# Mutating a nanobody against a helix-turn-helix domain protein

The target is a helix-turn-helix domain protein from Streptobacillus moniliformis.

Target sequence: MKKSSNFKFRLKEALKIKNISQRMLALQTNLAPATIANYLNGRNSAKYENIEKISKVLNVDPQWLDGYDVPFSNLYANYSFTAEEKKYLDNWLNTNQLYFDSLNITSIDKENLKQAMIESFIRSLKNKDK

Starting nanobody binder, numbered sequentially like the target: QVQLVESGGGLVQAGGSLRLSCAASGRTISDFLMGWFRQAPGKEREIVGAIDGDNGDTYYADSVRGRVTISRDYAQNTVYLQMNSLKPEDTAVYYCAALGENSEAGGLLASAYDYWGQGTQVTVSS

This is the structural model for those sequences.
Amino acid sequence: MKKSSNFKFRLKEALKIKNISQRMLALQTNLAPATIANYLNGRNSAKYENIEKISKVLNVDPQWLDGYDVPFSNLYANYSFTAEEKKYLDNWLNTNQLYFDSLNITSIDKENLKQAMIESFIRSLKNKDK
Amino acid sequence: QVQLVESGGGLVQAGGSLRLSCAASGRTISDFLMGWFRQAPGKEREIVGAIDGDNGDTYYADSVRGRVTISRDYAQNTVYLQMNSLKPEDTAVYYCAALGENSEAGGLLASAYDYWGQGTQVTVSS
């Protein structure tokens, strides 16, 4: 499995994307505030147990969080999609890929935009049935 | 260093609402993660929720989610716990707590907190 990043960088990304403070992460994981701070400054590496705790709180894939080249989260597992809805979402994301690539923004901001668009898309599908 | 005083407890009918206050003195609430805990007779203290005193981010325990709101007022150096749709099982002594800077844990459990108020009784009648 390919690894193109590391836990320190991915933790910073995830906190920004999820808009969660260090204090709230420490509370929800029940890890010491100093432990979270040391992960973010690169002073300490994390055992898999703590990577898993953090990934559950942030709702991200623990292998992505550890720097591996896997999806940020299992976006499709957060919602009950029909096969048609999933196919439509995948096609819509693929159709917009060149547009995302043309934006002069950071990769973090691209992930935030993609996540927000997926969430908005799902909300629109659910509301259409009502 | 920081002193915490709860108020606003009392007797309320099921389905009713109550707002608890936690007035802090000695230090600003923005320095702390502020927690609300409760303890029913014969039970351990359990978290109700918490607020990051600096940025206002909140956490709520599953047992109260959707029924409580924690807020803060910098001018009065005070944290509030608004409780709605109260049930008899919410009957407890409610405590305000502040997490110390050198805590060995994140604040989900009462043992992590260094500073405590005296508690205020909430009784919910059926």
């Amino acid at each position: 499995m390919k690894k193109s990043s590391n836990f320190k960088f991915r933790l910073k990304e995830a906190l920004k994307i999820k808009n969660i403070s260090q204090r709230m992460l420490a509370l929800q994981t029940n890890l010491a505030p100093a432990t979270i701070a040391n992960y973010l400054n690169g002073r300490n590496s994390a055992k898999y147990e703590n990577i898993e705790k953090i990934s559950k709180v942030l709702n991200v894939d623990p292998q992505w969080l550890d720097g591996y080249d896997v999806p940020f989260s299992n976006l499709y597992a957060n919602y009950s999609f029909t096969a048609e809805e999933k196919k439509y979402l995948d096609n819509w994301l693929n159709t917009n890929q060149l547009y995302f690539d043309s934006l002069n923004i950071t990769s973090i901001d691209k992930e935030n935009l993609k996540q927000a668009m997926i969430e908005s898309f799902i909300r629109s599908l659910k509301n259409k049935d009502k | 260093q920081v002193q915490l005083v709860e108020s606003g407890g009392g007797l309320v009918q099921a389905g009713g609402s109550l707002r608890l206050s936690c007035a802090a003195s000695g230090r600003t609430i923005s320095d702390f993660l502020m927690g609300w805990f409760r303890q029913a007779p014969g039970k351990e203290r359990e978290i109700v929720g918490a607020i990051d005193g600096d940025n206002g981010d909140t956490y709520y325990a599953d047992s109260v989610r959707g029924r409580v709101t924690i807020s803060r007022d910098y001018a009065q150096n005070t944290v509030y716990l608004q409780m709605n749709s109260l049930k008899p099982e919410d009957t407890a002594v409610y405590y305000c707590a502040a997490l110390g800077e050198n805590s060995e844990a994140g604040g989900l459990l009462a043992s992590a907190y260094d500073y405590w108020g005296q508690g205020t009784q909430v009784t919910v009648s059926s």

All structures and binding outcomes here are computed predictions, not measurements.

## Variant 1

Mutating the binder's leucine 108 to phenylalanine ranks far worse. In the parent sequence, this CDR3 leucine lies against the target's Leu27 and Asn30, whereas the variant has no reliable placement. The rigid ring may fit poorly where a branched chain sits well.

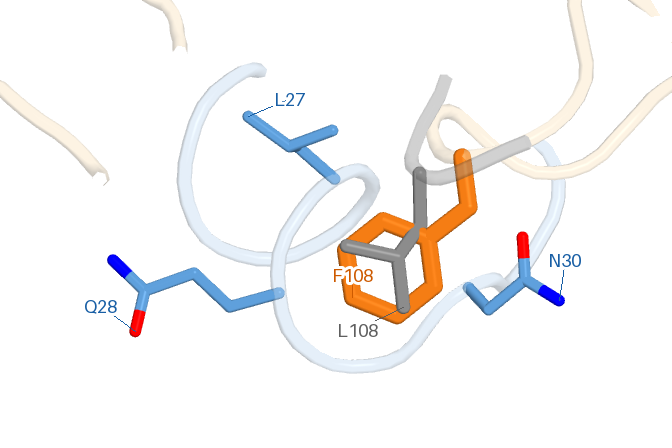
Leucine 108 to phenylalanine near target Leu27, Gln28 and Asn30, with the old side chain gray, the new one orange and target residues blue. Here and below, any dashes link polar atoms that lie close in one sampled model; the text goes by what most predictions agree on, which may be fewer bonds.

## Variant 2

Changing glycine 107 to arginine is predicted to impair binding severely. This CDR3 glycine only grazes the target's Leu27 and Asn30, yet without it the binding mode becomes uncertain. The loop may need glycine's flexibility or lack room for a long, charged chain.

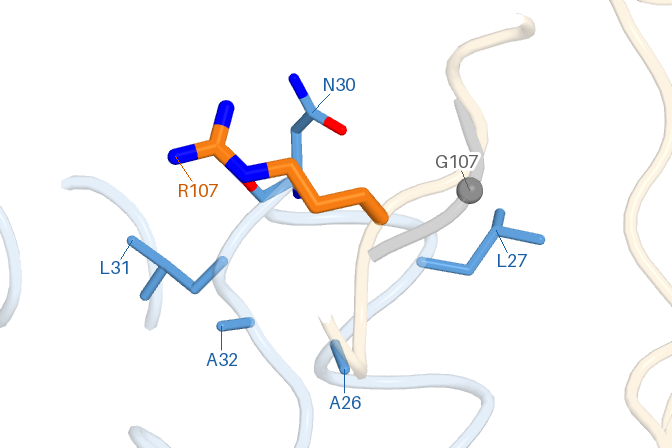
Glycine 107 to arginine, overlaid on the parent's pose near target Leu27 and Asn30.

## Variant 3

Together, leucine 33 to tryptophan, aspartate 57 to asparagine and leucine 108 to phenylalanine rank far worse. Both leucines originally meet the target's Leu27, while Asp57 rests on its Met24. No dependable complex emerges. Phe108 is damaging alone, so the other mutations cannot be judged.

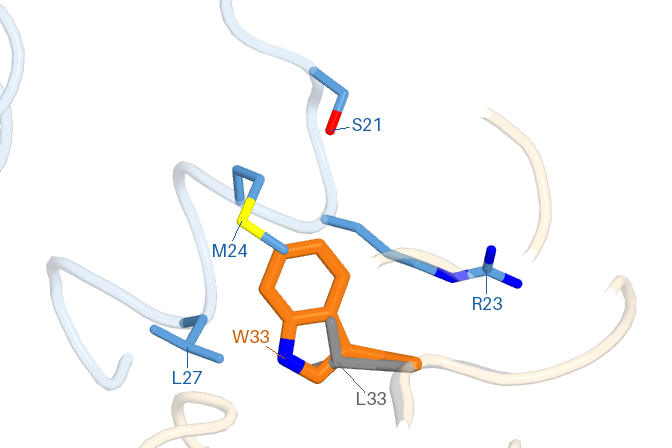
Leucine 33 to tryptophan, overlaid on the parent's pose near target Arg23, Met24 and Leu27.

## Variant 4

With glycine 106 to asparagine, the binder ranks far worse. Gly106 in CDR3 forms a backbone hydrogen bond with the main chain of target Leu31, but the variant cannot be placed with confidence. Such a close approach probably leaves little space for a side chain.

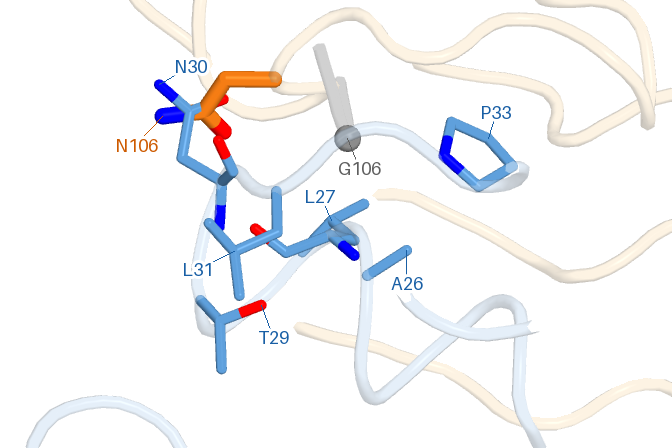
Glycine 106 to asparagine, overlaid on the parent's pose near target Leu27, Asn30 and Leu31.

## Variant 5

Combining leucine 33 to valine, alanine 105 to glycine and glycine 106 to asparagine is predicted to impair binding greatly. Val33 shortens a side chain that meets target Leu27, and Gly105 removes a methyl group from a residue skimming the target from Asn30 to Pro33. The pose is unresolved, which Asn106 alone could explain.

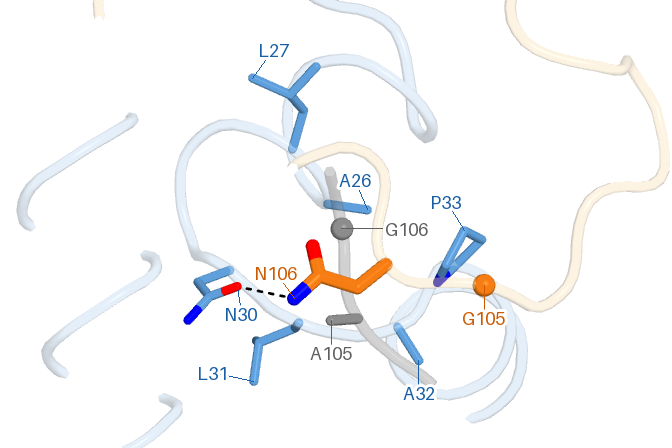
Glycine 106 to asparagine and alanine 105 to glycine near target Leu27, Asn30, Leu31 and Pro33.

## Variant 6

Leucine 108 to alanine ranks far worse. A methyl group probably cannot replace leucine's contact with target Leu27 and Asn30, and no convincing pose remains. Since phenylalanine also fares badly, this site seems to select for size and shape as well as hydrophobicity.

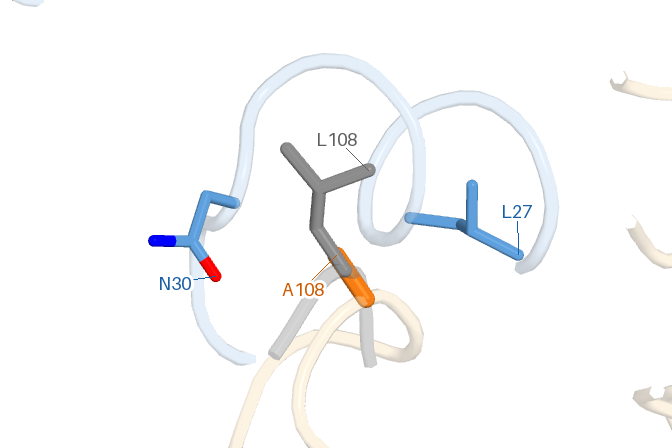
Leucine 108 to alanine beside target Leu27 and Asn30.

## Variant 7

Serine 30 to threonine, glycine 53 to aspartate and tyrosine 59 to glutamine jointly rank far worse. The binder's Ser30 and Gly53 lightly touch target Arg23, while Tyr59 in CDR2 covers the helical residues Leu27 and Gln28. The variant's placement is uncertain. Losing the ring is a plausible cause, but none of these mutations is tested alone.

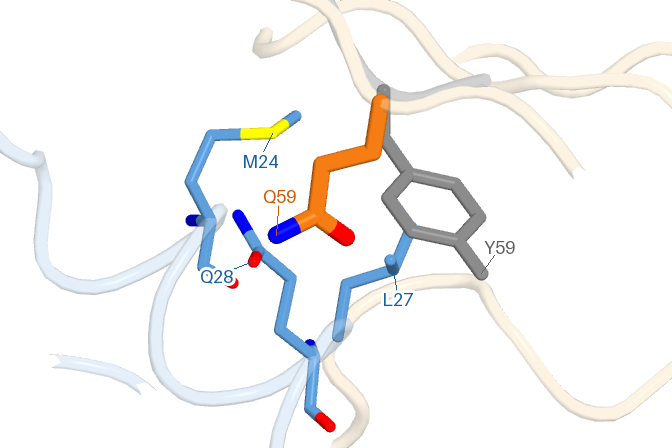
Tyrosine 59 to glutamine, overlaid on the parent's pose near target Met24, Leu27 and Gln28.

## Variant 8

Asparagine 55 to glutamate is predicted to improve binding. In CDR2, Asn55 only brushes the target's Ser21, whereas the longer glutamate settles against it. The binder's Asp57 also gains packing and a hydrogen bond with Ser21, and Tyr59 reaches target Met24, suggesting that the whole loop seats more closely. This variant becomes the parent sequence.

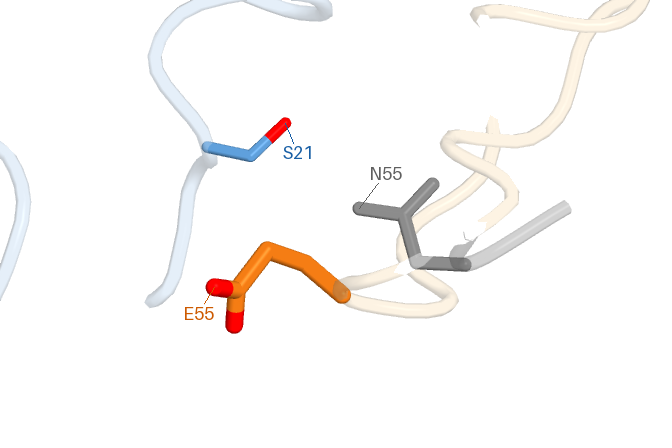
Asparagine 55 to glutamate beside target Ser21.

## Variant 9

Mutating glycine 106 to phenylalanine ranks far worse. In the current parent sequence, Gly106 hydrogen-bonds to the backbones of target Leu27 and Leu31; the variant finds no trustworthy pose. Polar and aromatic replacements both fare badly, consistent with a need for glycine's small size or backbone freedom.

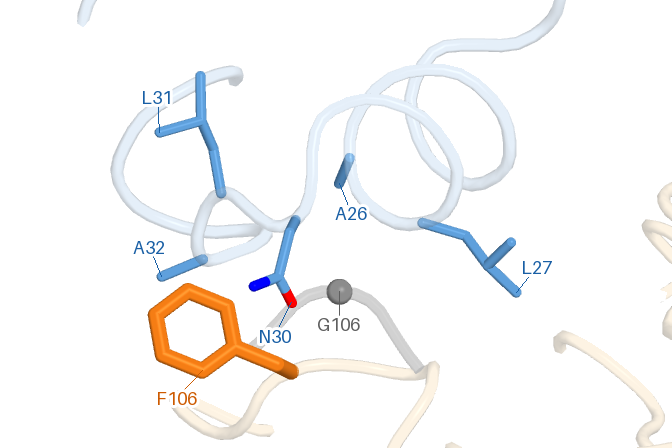
Glycine 106 to phenylalanine near target Leu27, Asn30 and Leu31.

## Variant 10

The combination of aspartate 54 to asparagine, glutamate 101 to aspartate and alanine 105 to isoleucine ranks better and becomes the parent sequence. Glu101 in CDR3 has no lasting target contact, but the shorter Asp101 forms a salt bridge with target Arg23. Position 54 still only grazes Arg23, and Ile105 keeps just a light touch on target Ala32 and Pro33.

Elsewhere, the binder's Phe32 gains a backbone hydrogen bond to Arg23, Leu99 and Ser103 come to rest on Pro33, and Gly106 loses its backbone bonds to the target. CDR3 appears to shift its grip. The salt bridge is an attractive explanation, but no single mutation can be credited.

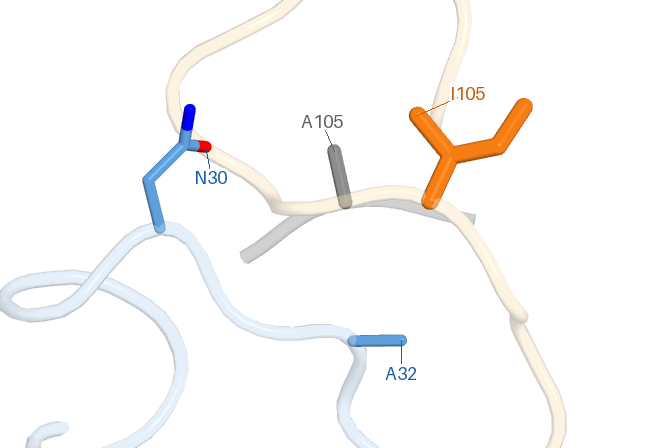
Alanine 105 to isoleucine near target Asn30 and Ala32.

## Variant 11

Glycine 100 to aspartate, leucine 108 to lysine and tyrosine 113 to asparagine together rank far worse. Leu108's packing on target Leu27 and Asn30 disappears, along with its backbone hydrogen bond to Asn30. So do the faint contacts of Gly100 with target Pro33 and Tyr113 with Leu27.

The binder's Leu33 gains contact with target Met24, but Leu99 leaves Pro33 and Ser103 loses a backbone bond with target Ala34. A charge at the hydrophobic position 108 may dislodge CDR3, although the other mutations could contribute.

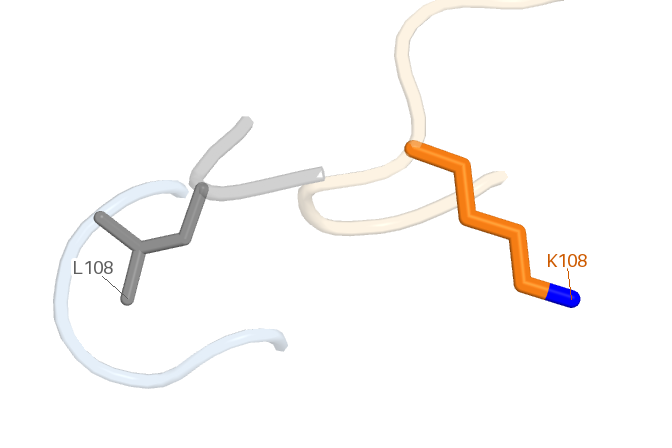
Leucine 108 to lysine, with the old binder overlaid on the new pose and no target residue close enough to draw.

## Variant 12

Changing aspartate 57 to glutamine is predicted to improve binding. Asp57 hydrogen-bonds to target Ser21 and lies against it and Met24. Gln57 keeps that packing and the bond to the Ser21 backbone, and extends to pack on target Ile20 and bond to the backbone of target Asn19. A longer amide that can both donate and accept hydrogen bonds seems well suited to this loop. Gln57 joins the parent sequence.

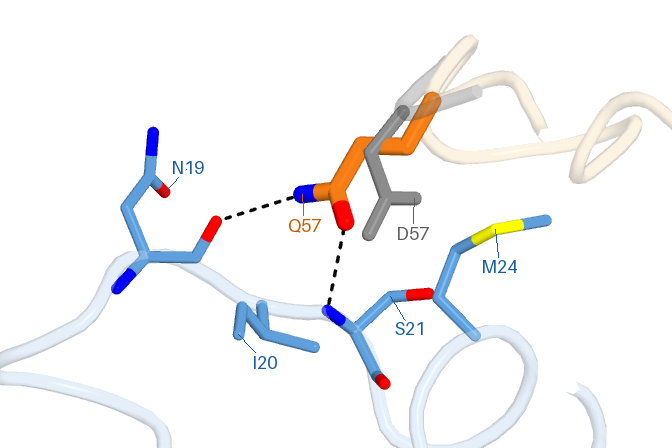
Aspartate 57 to glutamine beside target Asn19, Ile20, Ser21 and Met24.

## Variant 13

Aspartate 31 to glutamate leaves the ranking essentially unchanged. Either residue at this CDR1 position hydrogen-bonds to target Arg23 through its backbone, which may explain why side-chain length matters little. The parent sequence keeps Asp31.

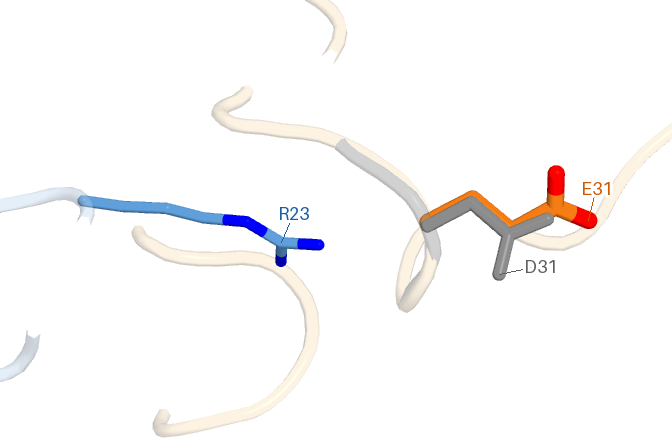
Aspartate 31 to glutamate beside target Arg23.

## Variant 14

Phenylalanine 32 to threonine ranks far worse. The backbone hydrogen bond from this CDR1 residue to target Arg23 dwindles to a slight touch. Asp101 also loses its salt bridge, Tyr59 leaves target Met24 and Leu99 leaves target Pro33, although Gly106 regains its bond with target Leu31. These scattered effects suggest that the ring supports the binder's loops.

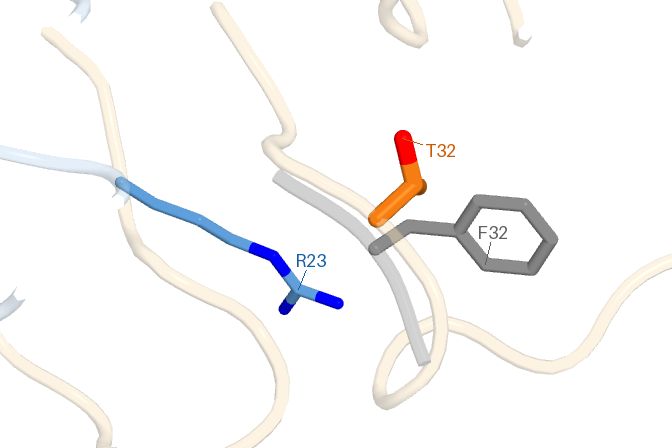
Phenylalanine 32 to threonine near target Arg23.

## Variant 15

Mutating serine 103 to tyrosine is predicted to impair binding sharply. Ser103 in CDR3 nestles against target Pro33 and hydrogen-bonds backbone to backbone with target Ala34. With tyrosine, no well-defined complex is found, perhaps because the ring prevents this close approach.

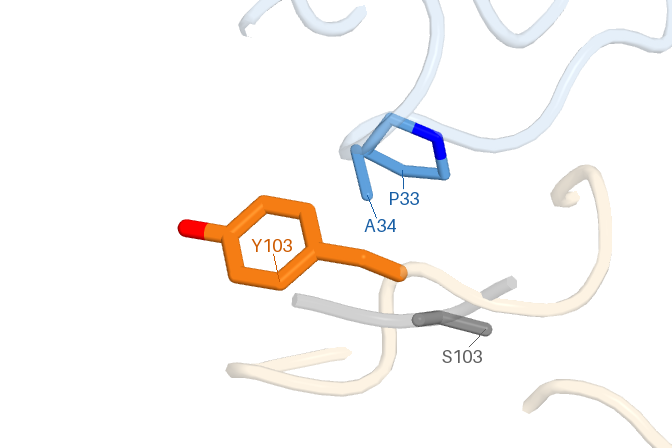
Serine 103 to tyrosine beside target Pro33 and Ala34.

## Variant 16

Phenylalanine 32 to glutamate ranks far worse. An acid might seem a natural partner for target Arg23, but Phe32 engages it through the backbone, and the variant has no reliable pose. As with threonine, the likely cost is the loss of a hydrophobic support for the loops.

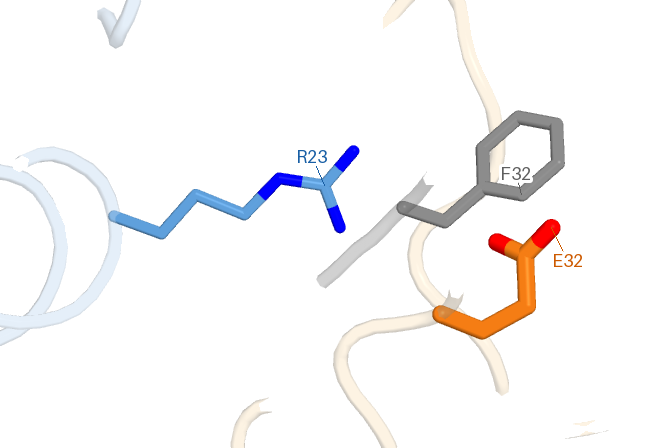
Phenylalanine 32 to glutamate near target Arg23.

## Variant 17

With glycine 100 to serine, the binder ranks about the same. Both residues make only marginal contact with target Pro33, so this CDR3 position appears to tolerate a small side chain without benefiting from it. Gly100 stays.

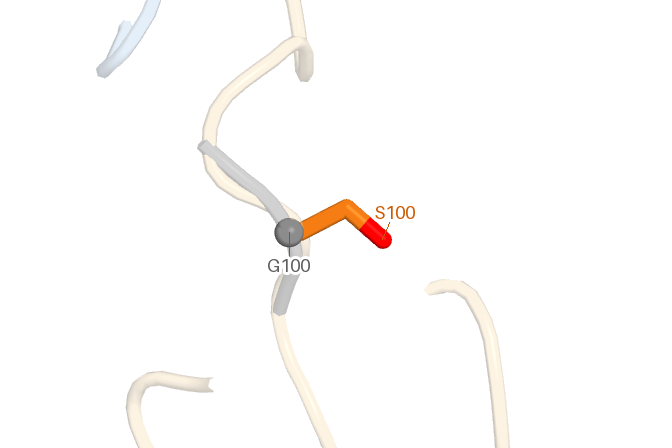
Glycine 100 to serine, with no target residue close enough to draw.

## Variant 18

Glutamine 57 to serine ranks worse. Serine merely brushes target Ser21 and Met24, giving up the packing on Ile20 and the hydrogen bonds to the Asn19 and Ser21 backbones. Reach evidently matters, as the comparison with aspartate also suggests. The parent sequence retains Gln57.

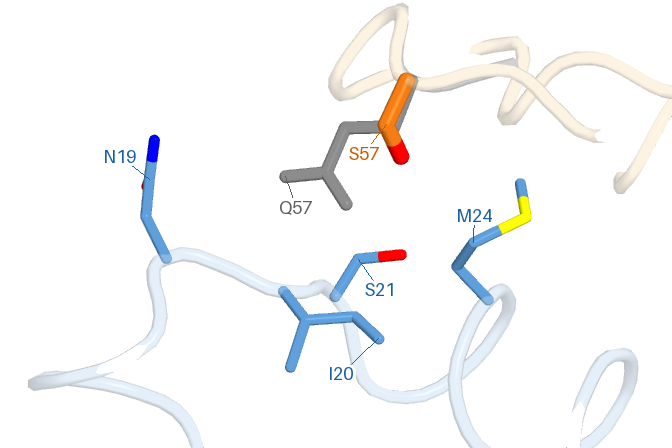
Glutamine 57 to serine near target Asn19, Ile20, Ser21 and Met24.

## What the target wants from a binder

The best design is variant 12, which carries Asn54, Glu55, Gln57, Asp101 and Ile105. It ranks far better than the starting nanobody, and its interface is predicted with confidence.

Final sequence: QVQLVESGGGLVQAGGSLRLSCAASGRTISDFLMGWFRQAPGKEREIVGAIDGNEGQTYYADSVRGRVTISRDYAQNTVYLQMNSLKPEDTAVYYCAALGDNSEIGGLLASAYDYWGQGTQVTVSS

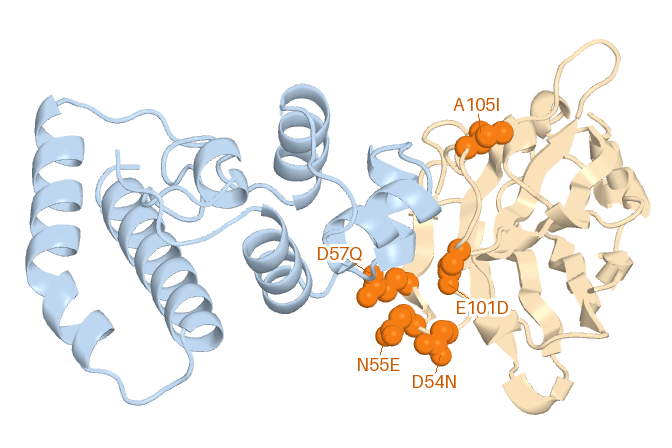
The final complex, with the target pale blue, the binder pale orange and side chains that differ from the start as orange spheres.

The predictions favor surrounding the target's Arg23 with acids and backbone hydrogen bonds. The binder's Asp52 and Asp101 supply salt bridges, while the main chain of residues 30 to 32 supplies hydrogen bonds. Position 31 accepts either acid, but position 32 favors phenylalanine over small polar or acidic replacements.

Along the target's loop from Asn19 to Ser21, long polar side chains are preferred: glutamate at binder position 55 and glutamine at 57. The helical surface at target Met24 and Leu27 is covered by the hydrophobic side chains of the binder's Leu33, Tyr59 and Leu108, with position 108 favoring leucine over both alanine and phenylalanine. At target Pro33 and Ala34, the design relies on Leu99 for packing and a compact Ser103 for backbone contact.

The predictions argue against bulk at binder position 103, shortening position 57, and replacing Phe32 or Leu108. They also favor keeping Gly106 and Gly107, although both are tested only before CDR3 changes its contacts in variant 10.